The target is a helix-turn-helix protein from Rudaeicoccus suwonensis.

Target sequence: MNTQNENPPHSNTCDNSTPPGSTSAKRGVVRGHVVTAVGVLRDRLAEPWTLNGLAEEVHLSRSQLKRAFVTTVGMSPMAYLRQMRLRRLAKLLATTDLSVAEAARQAGWTDPDYASRCFHADYGVTPSEYRRQQTTPPLG

Starting nanobody, numbered sequentially along the chain: QVQLQESGGGLVQAGGSLRLSCVASGRTSGLYNSVWFRQAPGKERKFVAAIHGSDTDYAESVKGRFTISRDNAKNTVHLQMNSLKPEDTAVYYCHSFNVDTFRDYWGKGTQVTVSS

Backbone model:
């Protein structure tokens, strides 16, 4: 129902992403696939996921899973996973003493050098630079 | 509570340009993953352009004409729309989400009307 989906603070909390002006039940189902897949990835982020493996895990075809992500969030499932891992890496760098390589492995990267390149491309600084920025308090 | 507010819509002649803005407010730095969608009257909402971290992507119908960008200092995402066509007429919606929790937010939309 449109009214249940228009405003996250006023609607069912599990469906706060329903777009304005839409009542399509198919859109709710497609979004539900993304919610399920993200939950699986969040719980098992470091596993060696492939598109095929994730699709099998959530009982969808590769095409269904890819379409669900693209139509809901505008990115592929594997691009989404990469983002989740980069954010986990950033958190580990800011909150632990793990080496960059160990933090990358805990975030799910098998190749720490590749992880560092992806991090730099996305965050604009290397993992080591990022860590220094988080531990150097600003002087005001 | 993230709130998204679009601006920059309006009436423009075919071949013209508009620049849409989406400003996020609230307690999150909520535009790292942002998408523009559009919805023409009586049609389903369709993907237009996305910026996810440093990556951008575009619907084929707008490639080369539209550019998405983010200004982190102003917590704003822009959609520069050039060479506009009547078929670009739609309400344009800004969408952003937290990748870890998949909590997402929508703006109320801004109308773009391209006259021939």
């Amino acid at each position: 129902m449109n009214t249940q989906n228009e405003n996250p603070p006023h609607s069912n909390t599990c469906d706060n992403s329903t777009p304005p002006g839409s009542t399509s039940a198919k859109r709710g189902v497609v979004r539900g696939h993304v919610v399920t897949a993200v939950g699986v990835l969040r719980d098992r982020l470091a596993e060696p996921w492939t598109l095929n493996g994730l699709a099998e895990e959530v009982h969808l075809s590769r095409s269904q899973l890819k379409r669900a992500f693209v139509t809901t969030v505008g990115m592929s499932p594997m691009a989404y996973l990469r983002q989740m891992r980069l954010r986990r890496l950033a958190k580990l760098l800011a909150t632990t003493d793990l080496s960059v390589a160990e933090a990358a492995r805990q975030a799910g990267w098998t190749d720490p050098d590749y992880a560092s390149r992806c991090f730099h491309a996305d965050y604009g600084v290397t993992p080591s630079e990022y860590r220094r920025q988080q531990t150097t308090p600003p002087l005001g | 509570q993230v709130q998204l507010q679009e601006s920059g819509g309006g009436l423009v002649q075919a071949g013209g340009s508009l620049r849409l803005s989406c400003v996020a407010s609230g307690r999150t730095s909520g535009l790292y993953n942002s998408v523009w969608f559009r919805q023409a009257p009586g049609k389903e909402r369709k993907f237009v352009a996305a910026i996810h971290g440093s990556d951008t992507d575009y619907a084929e119908s707008v490639k080369g004409r539209f550019t998405i960008s983010r200004d982190n200092a102003k917590n704003t995402v822009h959609l520069q729309m050039n060479s506009l066509k009547p078929e670009d007429t739609a309400v344009y919606y800004c969408h952003s989400f937290n990748v870890d929790t998949f909590r997402d937010y929508w703006g109320k939309g801004t109308q773009v009307t391209v006259s021939s």

All structures and binding changes here were computed, not measured.

The first design combined Y58W in the binder's CDR2 with D100L in CDR3, and predicted binding increased. Position 58 made no steady contact as either residue. D100 had formed a salt bridge with the target's R87. Leucine gave that up, but still packed against R87, reached M84 and kept the backbone hydrogen bond to R42. The pose also shifted, bringing the binder's Y32 against R87 and Y123 and letting its N33 hydrogen-bond to R87. This design alone could not divide the credit between the swaps, and both went into the running best.

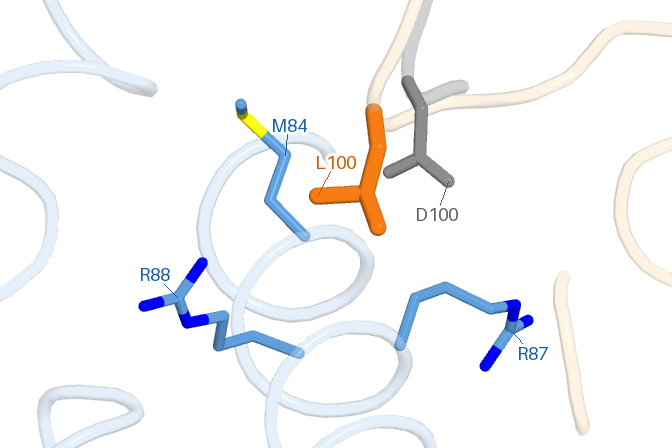
D100L beside the target's M84, R87 and R88, with the old side chain in gray, the new one in orange and target residues in blue. Throughout, dashed lines are the polar contacts of just the one model drawn; the text follows the consensus of the predictions, so the two can differ.

Next came R103T in CDR3, which was predicted to benefit binding. Neither arginine nor threonine held a steady contact, so any effect was probably indirect. In the adjusted pose, the binder's S54 hydrogen-bonded to the backbone of the target's A121, its Y93 met P20, and its F102 met V38. R103T was carried forward.

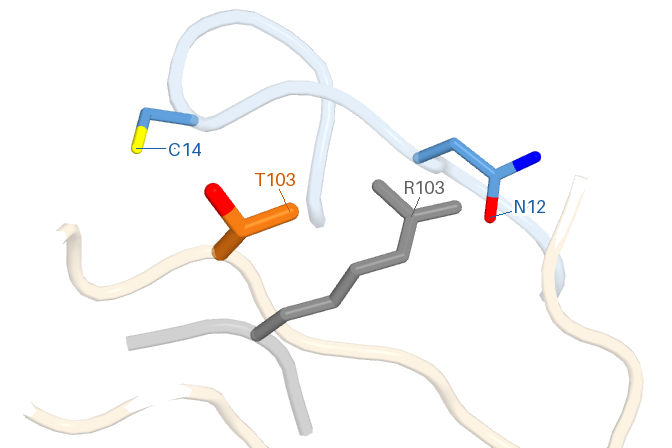
R103T with the target's N12 and C14.

D104H, also in CDR3, made for a far worse binder in the prediction. Aspartate had formed a salt bridge with the target's R31, and with histidine there the complex could not be placed reliably. Histidine is bulkier and mostly neutral, so the lost charge pairing was a likely cause. The running best kept D104.

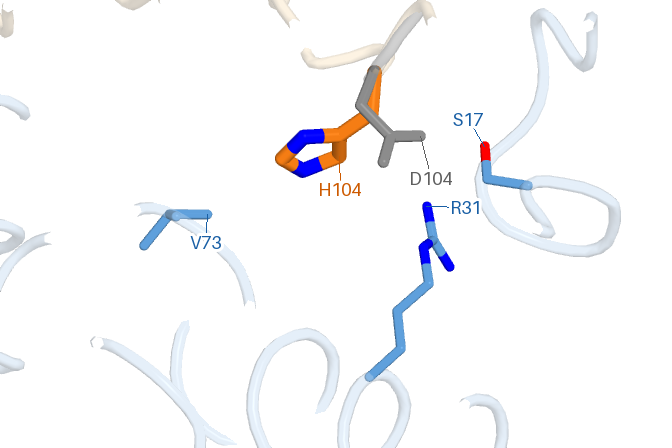
D104H laid onto the earlier design's pose, with the target's S17, R31 and V73.

After Y32P in CDR1 and S54Y in CDR2, the binder was expected to bind far more loosely. Y32 had rested against the target's R87 and Y123 and hydrogen-bonded to D122, while S54 had made hydrogen bonds with A121 and D122. No dependable pose emerged for the variant. Proline restricts a loop's backbone, and tyrosine needs much more room than serine, so either could have been responsible. Both were dropped.

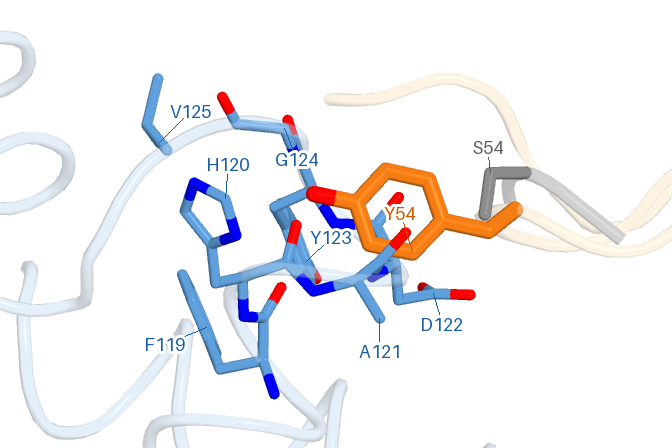
S54Y laid onto the earlier design's pose, with the target's F119 through V125.

Carrying Y32K, the modelled complex appeared about as stable as the running best. Lysine lay against the target's R87 and Y123 much as tyrosine had, and replaced the hydrogen bond to D122 with a salt bridge. The binder's F102 also picked up T72. A long side chain with a polar tip seemed able to stand in for the ring, but with no clear gain, Y32 stayed.

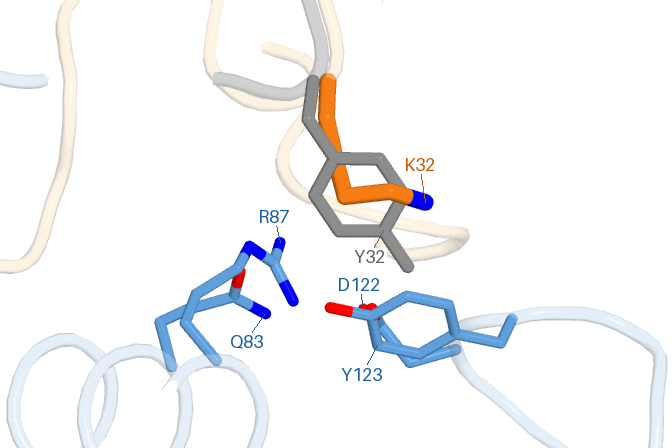
Y32K with the target's Q83, R87, D122 and Y123.

For the CDR3 pair F97L and V99I, predicted binding was essentially unchanged. Leucine at 97 kept the target's V73 and Y80 but lost M75. Isoleucine at 99 kept the backbone hydrogen bond to Y80 and the packing against Y80, Q83 and M84, but lost R87. The pose moved, and the binder's F102 gained Y80. These conservative hydrophobic swaps were tolerated together, though opposing effects could have cancelled. Neither was kept.

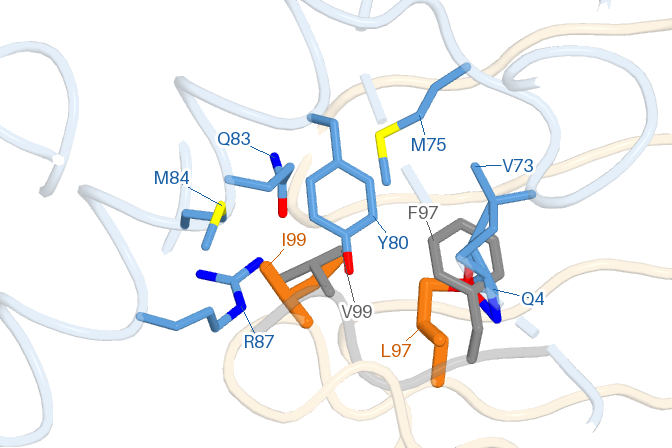
F97L and V99I with the target's Q4, V73, M75, Y80, Q83, M84 and R87.

L100D, which restored the starting residue, was predicted to harm binding. Aspartate kept the backbone hydrogen bond to the target's R42 and still touched R87, but it lost M84 and did not recover its original salt bridge. As the pose shifted, the binder's Y93 left P20, and its F102 lost V38 and gained T72.

Because only position 100 changed, this design supported a real contribution from leucine. The nearby arginines make an acid look attractive, but methionine and the hydrocarbon stretch of an arginine side chain offer a greasy surface that leucine probably suits better. L100 remained.

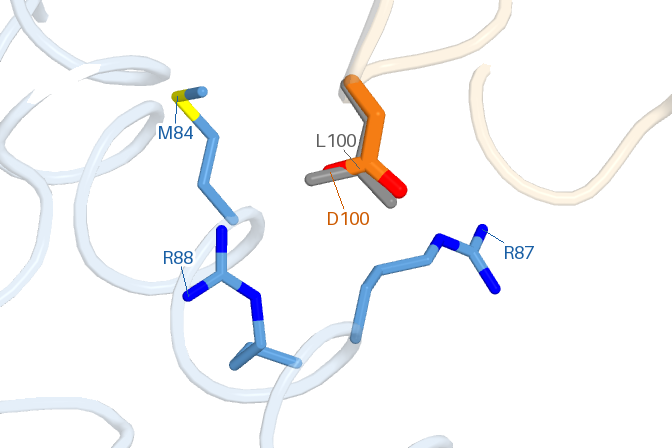
L100D with the target's M84, R87 and R88.

Pairing Y32N with L100D made for a worse predicted binder. The short asparagine only grazed the target's Q83 and R87, giving up tyrosine's contacts with D122 and Y123, and aspartate again lost M84. In the altered pose, the binder's S54 lost its backbone hydrogen bond to D122 and its Y93 left P20, while F102 gained T72. Since L100D had been unfavorable alone, the cost of Y32N was uncertain. Neither swap was adopted.

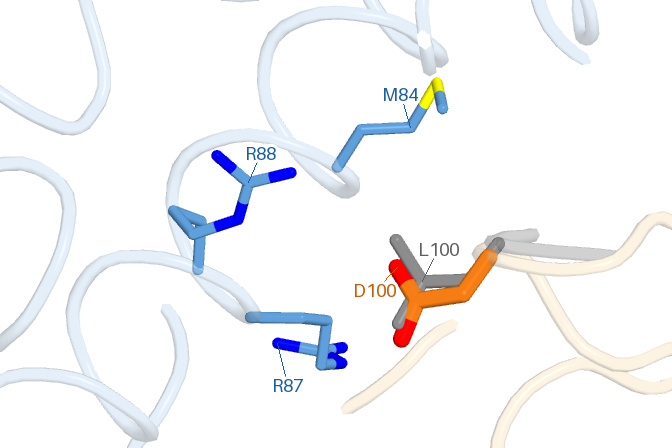
L100D, from the design that also carried Y32N, with the target's M84, R87 and R88.

After F102H in CDR3, predicted binding was far looser. Phenylalanine had nestled against the target's R31, V34, V35, V38 and V73, a helical surface rich in valine. With histidine, no trustworthy arrangement of the complex was found. Its smaller, polar ring would find few hydrogen-bond partners among valines, which plausibly explained the drop. F102 was retained.

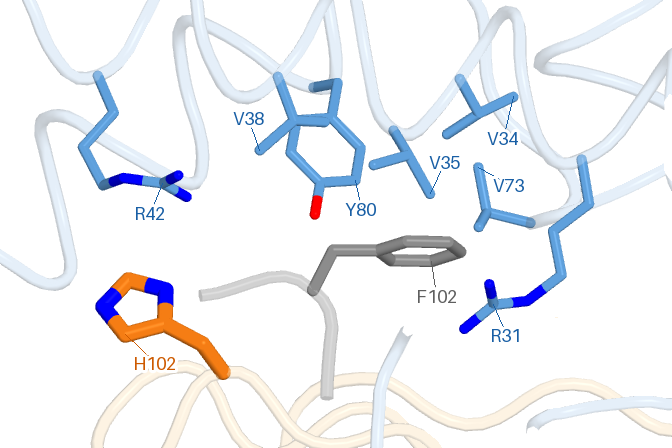
F102H laid onto the earlier design's pose, with the target's R31, V34, V35, V38, R42, V73 and Y80.

With F97I, the computed complex appeared more stable than the running best. Phenylalanine had touched the target's V73, M75 and Y80, whereas isoleucine touched only V73. The pose shifted, with the binder's F102 gaining T72 and its Y93 losing P20. These contacts did not explain the improvement. A compact, beta-branched side chain may have helped CDR3 settle, and the earlier leucine, tested only alongside V99I, offered no clean comparison. F97I joined the running best.

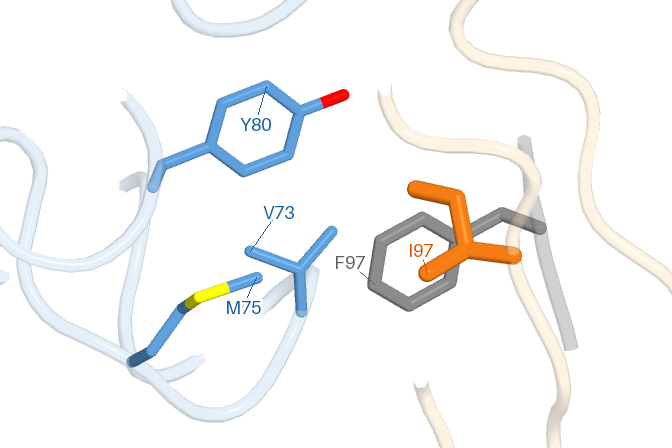
F97I with the target's V73, M75 and Y80.

For V99F, the predicted change in binding was a large decrease. Phenylalanine preserved valine's backbone hydrogen bond to the target's Y80 and its packing against Y80, Q83 and M84, while exchanging R87 for M75. The wider changes looked more costly. The pose moved, the binder's N33 lost its hydrogen bond to R87, and its H52 lost those to V73 and Q83, although F47 gained V70. Isoleucine had been tolerated here in a paired swap, so the larger ring probably pushed neighboring loops out of position. V99 stayed.

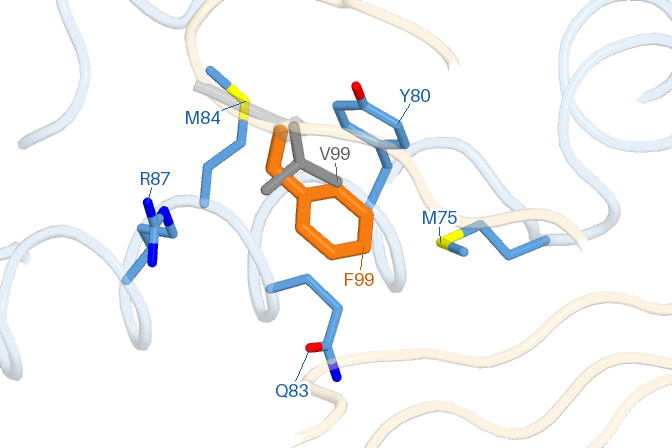
V99F with the target's M75, Y80, Q83, M84 and R87.

D104H was then tried on the running best that included I97, and it was predicted to be very harmful. Once more, replacing the salt-bridge partner of the target's R31 left no reliable pose. The same result in a second background strengthened the case for aspartate, which was kept.

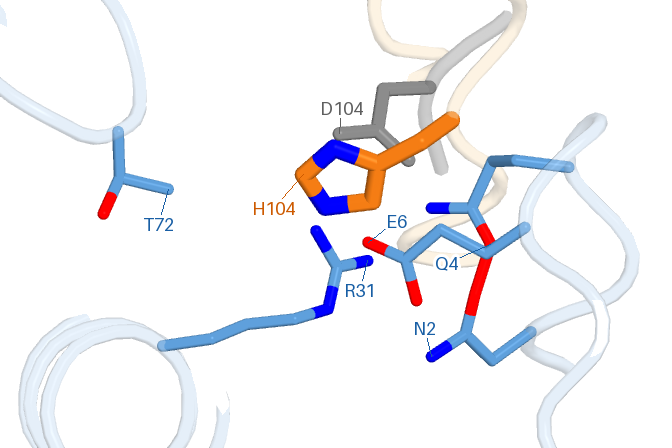
D104H laid onto the earlier design's pose, with the target's N2, Q4, E6, R31 and T72.

N98D in CDR3 made for a much worse binder in the model. Asparagine had only brushed the target's Y80, and aspartate brushed Y80 and R87 in a shifted pose, without forming a salt bridge. Such light contacts could not account for so large a loss. The new charge, or the missing amide hydrogen-bond donor, may have disturbed the loop itself. The swap was discarded.

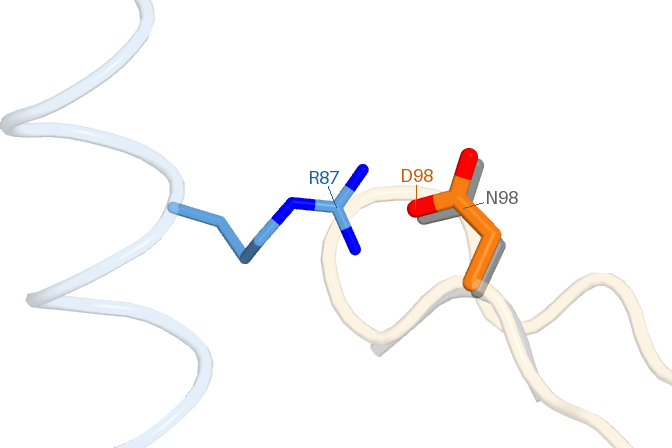
N98D with the target's R87.

After S54G and D104N together, binding was expected to be much looser, and the binder could not be positioned with confidence. Serine had hydrogen-bonded to the target's A121 backbone and to D122, and glycine has no side chain to do that work. Asparagine is close to aspartate in shape but lacks the charge for a salt bridge with the target's R31. The result fitted a need for an acid at 104, but could not separate that from the loss of serine. Both swaps were left out.

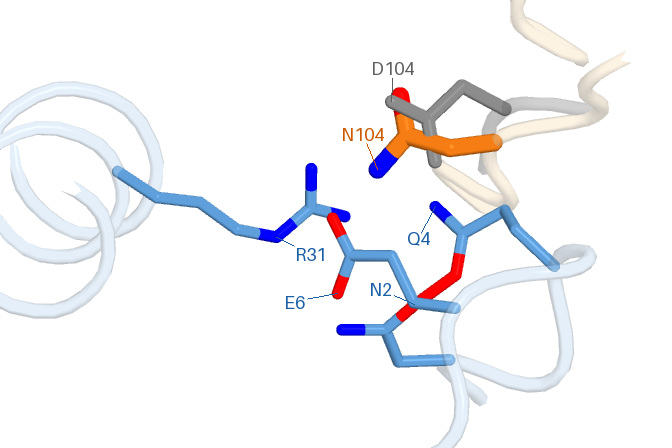
D104N laid onto the earlier design's pose, with the target's N2, Q4, E6 and R31.

Carrying N33Q in CDR1, the predicted complex appeared far less stable than the running best. Asparagine had hydrogen-bonded to the target's Q83 and R87, and the variant yielded no credible pose. Glutamine offers the same amide one methylene farther out, which suggested that this spot depended on exact reach. N33 was preserved.

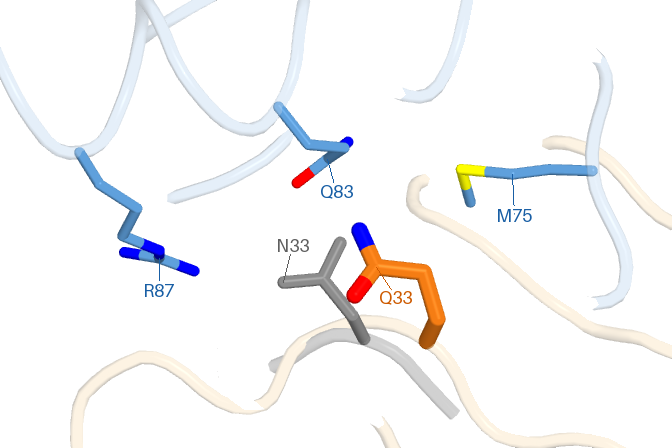
N33Q with the target's M75, Q83 and R87.

For S54G combined with D104H, predicted binding fell sharply, again without a dependable pose. The pair removed both the serine that gripped the target's A121 and D122 and the aspartate that paired with R31. D104H had been very damaging alone, so this design said little about glycine at 54. Neither swap was taken up.

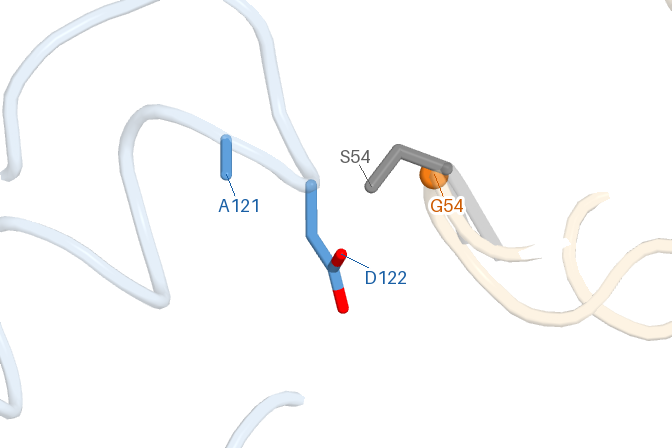
S54G laid onto the earlier design's pose, with the target's A121 and D122.

The best design overall carried Y58W, F97I, D100L and R103T. It was predicted to bind far better than the starting nanobody, and its interface was modelled with confidence.

Final sequence: QVQLQESGGGLVQAGGSLRLSCVASGRTSGLYNSVWFRQAPGKERKFVAAIHGSDTDWAESVKGRFTISRDNAKNTVHLQMNSLKPEDTAVYYCHSINVLTFTDYWGKGTQVTVSS

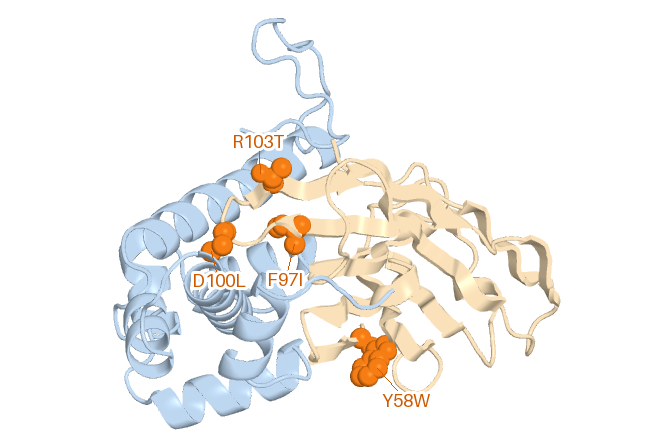
The whole final complex, with the target in pale blue, the binder in pale orange and the side chains that differ from the start as orange spheres.

Against this target, the predictions favor a largely hydrophobic CDR3 laid across the helices. That means phenylalanine at binder position 102 for the valine patch around V34, V35, V38 and V73, and leucine at 100 against M84, R87 and R88. They favor a compact branched residue at 99 against Y80, Q83 and M84, and isoleucine at 97 beside V73. Threonine was preferred to arginine at 103 despite making no steady contact, while the value of W58 was never isolated.

Around that core, the predictions favor well-placed polar groups: the binder's D104 for the target's R31, and its N33 for Q83 and R87. Position 32 accepted either tyrosine or lysine against R87 and Y123. The binder's S54 bonded to A121 and D122, though it was never changed alone. Its H52 bonded to V73 and Q83, and its D55 paired with R82, but neither was varied.

The changes to avoid, by these predictions, are histidine at 102 or 104, a bulky ring at 99, a longer amide at 33, and aspartate at 98 or 100. An arginine nearby on the target was not reason enough to add an acid, and the preferred side chain was not always the one that touched the most residues.